The binder covers a surface of a response regulatory domain-containing protein from Burkholderiales where two helical stretches and an adjoining loop present hydrophobic side chains among acidic and polar ones. All structures and effects described here are predictions, and none rests on a binding measurement.

Target sequence: MALITFIVEDNKTIRDNLIPSLEDLANAAVAGIAETENEAIAWLETHRGEWHLAVVDLFLKQGSGLGVLAACRERGDQQRVVVLSNYATSEMKARCAALGADAVFDKSNDLDAFFEYCNADRPSQLAPL

Starting minibinder, 74 residues: SRDRRIALRALREARRRLGLPKVKFKLRRAVKRRRKSIFVAKLSNGLTFGFKVTRDKKGRVDVRTYKLPFNLNQ

Structure prediction before any mutation:
Amino acid sequence: MALITFIVEDNKTIRDNLIPSLEDLANAAVAGIAETENEAIAWLETHRGEWHLAVVDLFLKQGSGLGVLAACRERGDQQRVVVLSNYATSEMKARCAALGADAVFDKSNDLDAFFEYCNADRPSQLAPL
Amino acid sequence: SRDRRIALRALREARRRLGLPKVKFKLRRAVKRRRKSIFVAKLSNGLTFGFKVTRDKKGRVDVRTYKLPFNLNQ
């Protein structure tokens, strides 16, 4: 029952640490990685309904995580989108919520809450994808 | 709890290997399951660690330590 996970993160050092952490601490299977808004949107369009969790950084060298949130606002009941970012002000958190993010976590202060969220029981069982 | 004491020991070893045995920290359990606990430690210098404490059906304990991605020079 692995958590099928898509990651939007353009920093290689962060990806290199985040991916094993998700695999081992969240029982995640990382199904895709995008480094830009356009790559993320393309991946999401071709994998509709094929993922459980998207972990999105807001500040990308090309594009914005806000655009990614907007692109997956409509999704299945078992799909969640969370923001993991260093620069999430209260105003930015409100904007992410308005764009349909299920939660916003600060990379420096909220990793316990992030992993708690990733491990929370879902209202329904994970369906075969 | 016993799992918290195990995580504190692992954190002590991680701090020792960093050369920072006196660095202050906060340790919180993020996940509690029957045979699994996950702890997150945030150190006052900005580093963060994860500790996965698992037990098999025979009660044998495994502890894994993960450096989490928080100190970015950008």

The binder lays four strands and a trailing loop across this surface. Its first two strands meet the target's Leu25, Leu111, Asp112 and Asn119, the other two reach Asp24 and Leu25, and the loop touches Ile14, Leu111 and Phe115. Each candidate is made from the best design so far, called the parent, and compared with it.

The first candidate, with aspartate in place of Lys52, isoleucine in place of Tyr66 and valine in place of Leu68, is predicted to bind much more weakly. The original residues touch the target's Asp24, Leu25, Leu111 and Phe115, but the candidate cannot be placed reliably. Repulsion from Asp24 and reduced packing are both plausible causes.

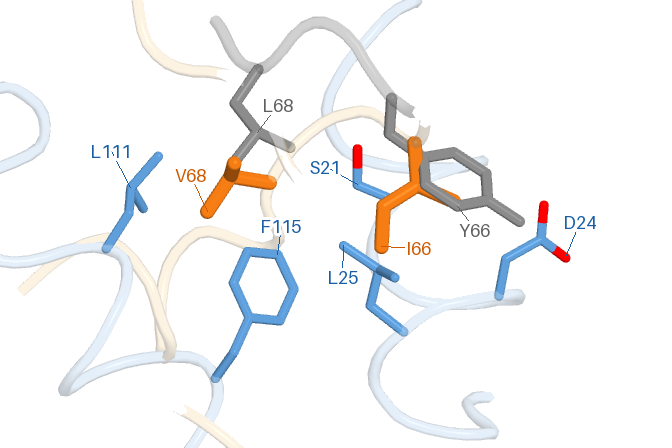
Valine in place of Leu68 and isoleucine in place of Tyr66 are overlaid on the parent's pose, with old side chains gray, new ones orange and target residues, including Asp24, Leu25 and Leu111, blue. In every panel, a dashed line is a polar contact in that particular model; the text goes by what most predictions agree on, which may be fewer bonds.

Valine in place of Tyr66, alone, also gives much weaker predicted binding. The tyrosine, on the fourth strand, rests against the target's Asp24 and Leu25. No dependable binding geometry emerges with valine, which may be too short to cover them.

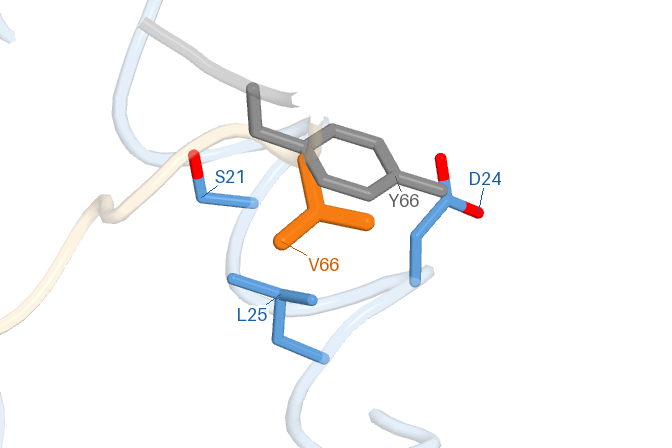
Valine in place of Tyr66, on the parent's pose, near target Ser21, Asp24 and Leu25.

With isoleucine in place of Tyr66, the design is again expected to bind far more weakly. Its position on the target is uncertain, suggesting that a larger branched side chain still cannot stand in for a flat, polar ring.

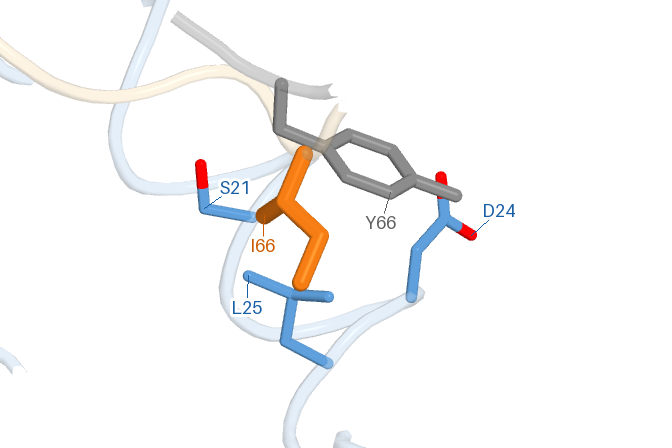
Isoleucine in place of Tyr66, on the parent's pose, near target Ser21, Asp24 and Leu25.

Serine in place of Arg33, phenylalanine in place of Lys52 and valine in place of Leu72 together weaken predicted binding greatly. In the parent, the two basic residues hydrogen-bond to the target backbone at Asn119 and Asp24, while the leucine touches target Ile14. Without a trustworthy new complex, the loss cannot be traced to any one contact.

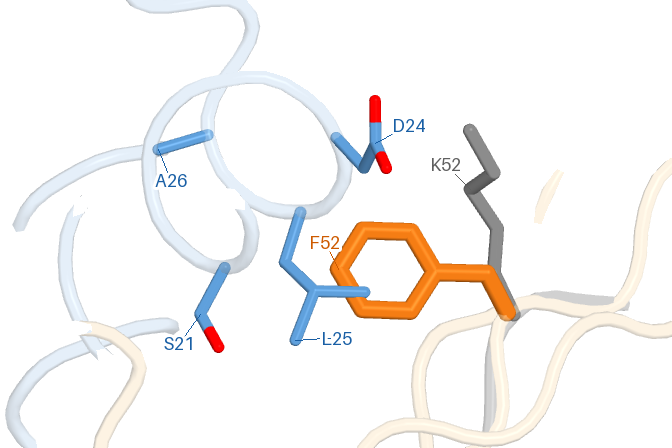
Phenylalanine in place of Lys52, on the parent's pose, near target Asp24 and Leu25.

A candidate with asparagine in place of Ala30, histidine in place of Val40 and leucine in place of Lys42 is computed to bind much more weakly. The parent's alanine and valine sit against target Asp112, and its lysine hydrogen-bonds to target Asn109. The new arrangement is unresolved, though crowding or loss of that bond could contribute.

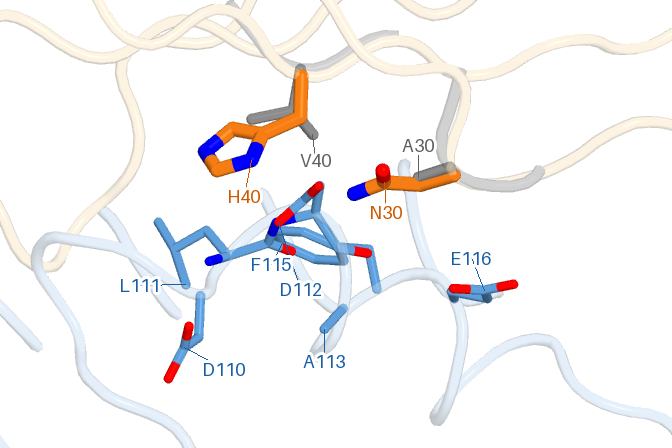
Histidine in place of Val40 and asparagine in place of Ala30, on the parent's pose, near target Leu111 and Asp112.

Histidine in place of Tyr66 yields a design predicted to bind much more tightly. The new ring still touches the target's Asp24 and Leu25, and adds contact with Ser21 and a hydrogen bond to Asp24. The binder's Lys52 and Arg64 also form salt bridges to that aspartate, although Lys52 leaves target Leu25 and the binder's Pro69 leaves target Ile14. A compact polar ring seems to suit this partly acidic patch. This candidate becomes the parent.

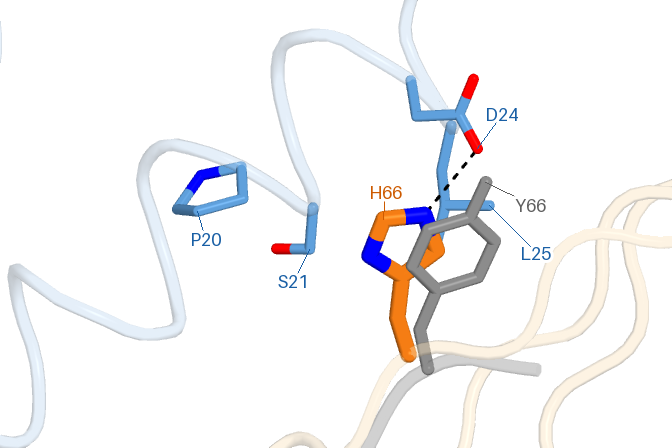
Histidine in place of Tyr66, with target Pro20, Ser21, Asp24 and Leu25.

With lysine in place of Ala30, modelled binding is far weaker. The first-strand alanine lies against target Asp112, so a positive charge might look attractive, yet no credible complex results. The position probably lacks room for a long side chain.

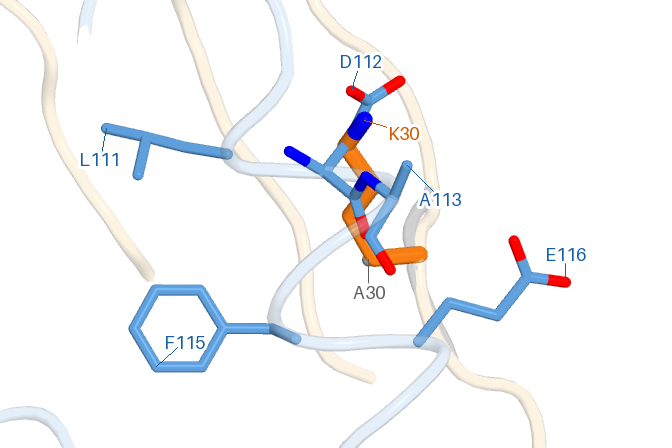
Lysine in place of Ala30, on the parent's pose, near target Asp112 and Glu116.

The candidate with proline in place of Lys67 is predicted to bind more tightly. Either residue only grazes target Asn17, so direct contacts offer little explanation. The binder's Asn71 gains contact with target Ser108, perhaps through an adjustment of the trailing loop. The edit is carried forward.

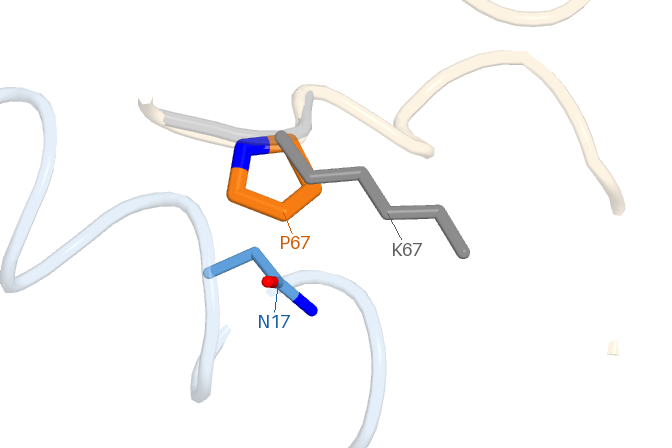
Proline in place of Lys67, with target Asn17.

Lysine in place of Arg9, glutamine in place of Thr48 and isoleucine in place of Pro67 together tighten predicted binding. On the third strand, glutamine keeps threonine's contact with target Leu111 and reaches the backbone of target Lys107 with a hydrogen bond. Binder position 9, in a helix, makes no lasting contact, and position 67 still only brushes the target. The new bond is a plausible contributor, but the edits are not separated. All three enter the parent.

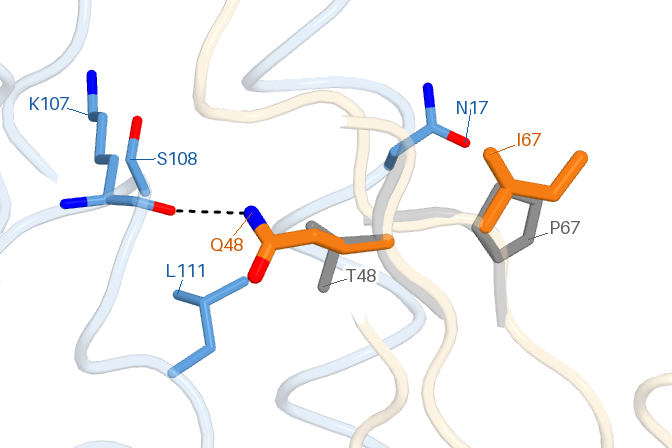
Glutamine in place of Thr48 and isoleucine in place of Pro67, with target Asn17, Lys107 and Leu111.

Given aspartate in place of Phe70, the binder is expected to bind much more weakly. The loop phenylalanine nestles among the target's Ile14, Asn17, Leu18, Lys107 and Leu111, whereas aspartate finds no stable partner. A small charged group is presumably a poor fit for this largely nonpolar site.

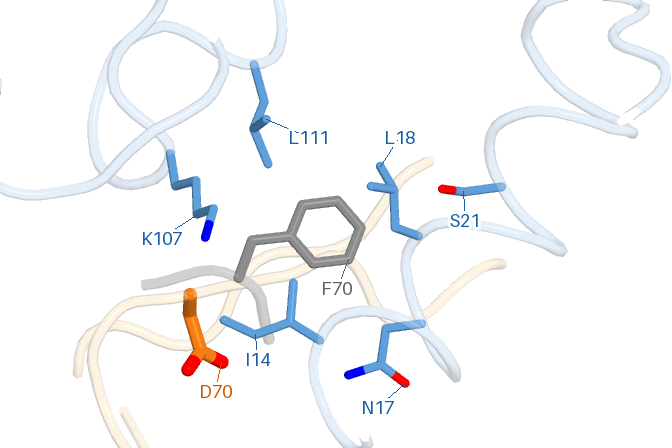
Aspartate in place of Phe70, with target Ile14, Leu18, Lys107 and Leu111.

Combining lysine in place of Arg33, tyrosine in place of His66 and proline in place of Asn73 makes computed binding far weaker. Binder position 33 loses its hydrogen bond to the backbone of target Asn119, the ring loses target Ser21, and the binder's Lys52 gives up its salt bridge. Position 73 has no persistent contact either way.

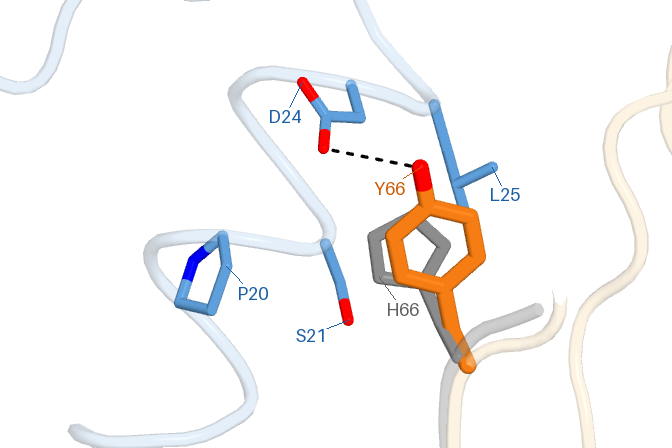
Tyrosine in place of His66 within the triple edit, with target Ser21, Asp24 and Leu25.

With only tyrosine in place of His66, the design is predicted to bind more weakly. Tyrosine also hydrogen-bonds to target Asp24 here, so histidine's advantage more likely lies in its fit, including its contact with target Ser21. The loss is smaller than for the triple edit, suggesting that at least one of the other two edits adds a cost.

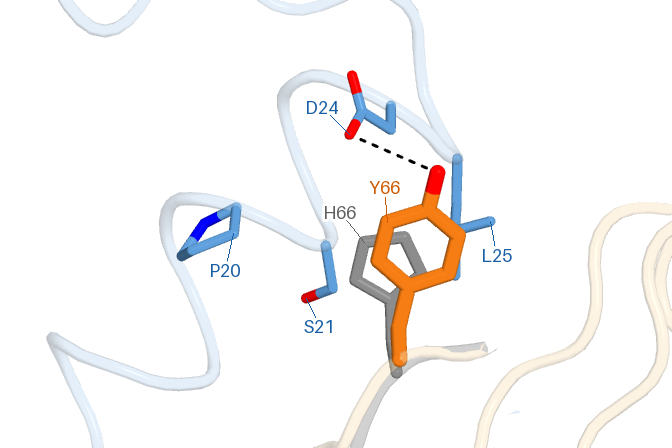
Tyrosine in place of His66 alone, with target Ser21, Asp24 and Leu25.

Lysine in place of Gln48 leads to much weaker predicted binding. It touches the target's Ser108 and Leu111 but lacks the hydrogen bond to the Lys107 backbone. This supports a role for the glutamine amide, although a positive charge beside a target lysine may carry its own penalty.

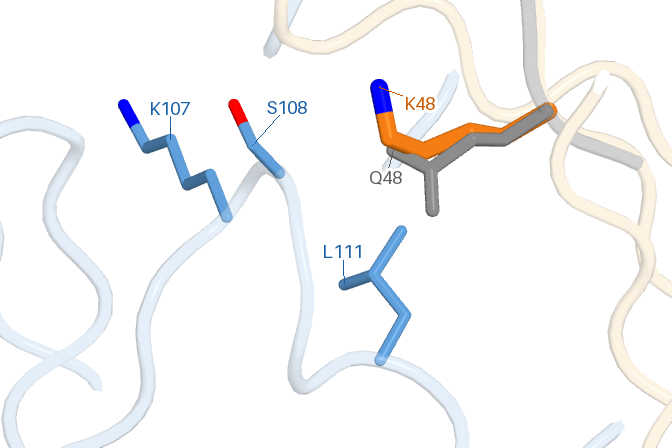
Lysine in place of Gln48, with target Lys107, Ser108 and Leu111.

A candidate carrying arginine in place of Lys52, aspartate in place of His66 and aspartate in place of Leu72 is modelled to bind far more weakly. The parent's lysine and histidine both engage target Asp24, while its Leu72 has no regular partner. No reliable placement is found, and repulsion between the binder's new Asp66 and target Asp24 is one possible reason.

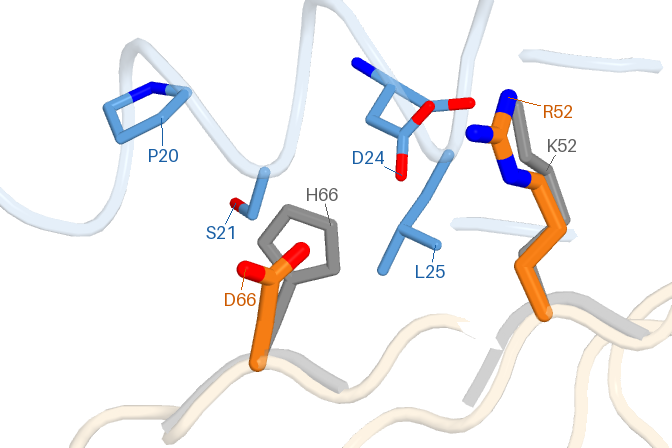
Aspartate in place of His66 and arginine in place of Lys52, on the parent's pose, near target Asp24 and Leu25.

Tryptophan in place of Leu68 leaves predicted binding about the same. The loop leucine touches only target Leu111, while tryptophan also reaches the target's Asn17, Ser21, Leu25 and Phe115 and hydrogen-bonds to Ser21. The contacts do not explain why this wider coverage brings no gain, and the parent is retained.

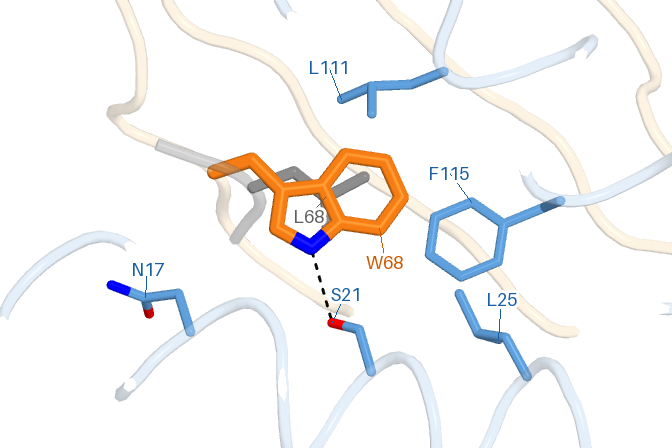
Tryptophan in place of Leu68, with target Ser21, Leu25, Leu111 and Phe115.

With asparagine in place of Arg28, the design is expected to bind about as tightly as the parent. Both first-strand residues lie against target Asp112, and asparagine hydrogen-bonds to it, so a positive charge appears dispensable here. The edit is not kept.

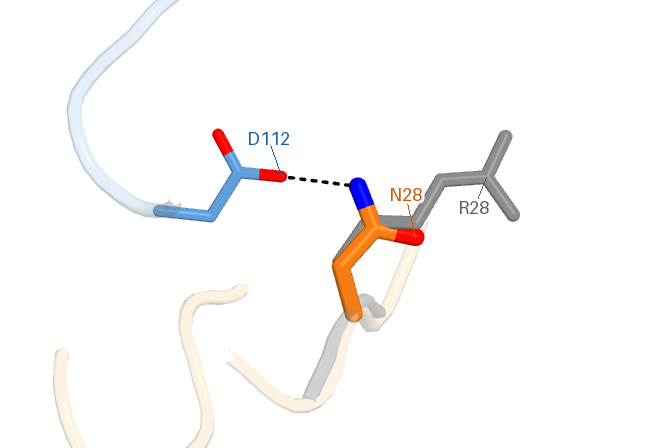
Asparagine in place of Arg28, with target Asp112.

The best design overall differs from the start by Lys9, Gln48, His66 and Ile67. It is predicted to bind much more tightly than the start, with a confidently modelled interface.

Final sequence: SRDRRIALKALREARRRLGLPKVKFKLRRAVKRRRKSIFVAKLSNGLQFGFKVTRDKKGRVDVRTHILPFNLNQ

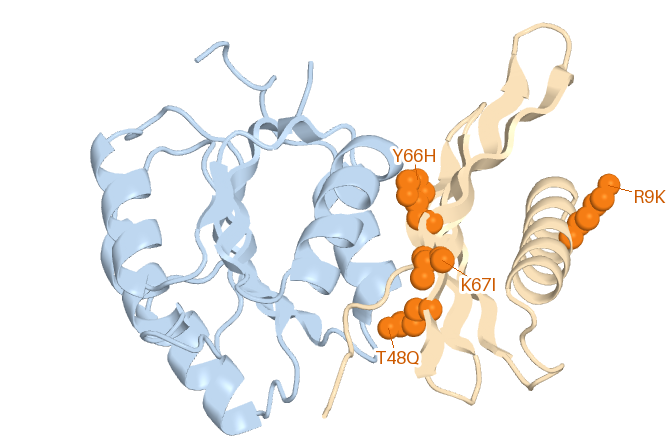
The whole final complex, with the target pale blue, the binder pale orange and side chains that differ from the start as orange spheres.

Against this target, the predictions favor histidine at binder position 66, facing target Ser21, Asp24 and Leu25, with basic neighbors such as the binder's Lys52 beside the aspartate. They favor glutamine at 48, reaching the backbone of target Lys107, and a hydrophobic ring at 70, among target Ile14, Leu18 and Leu111. Position 30 appears best kept small, while 28 tolerates asparagine and 68 tryptophan. They disfavor valine, isoleucine and tyrosine at 66, lysine at 30 or 48, and aspartate at 70. Acidic side chains facing target Asp24 also look unfavorable, though that evidence comes only from combined edits.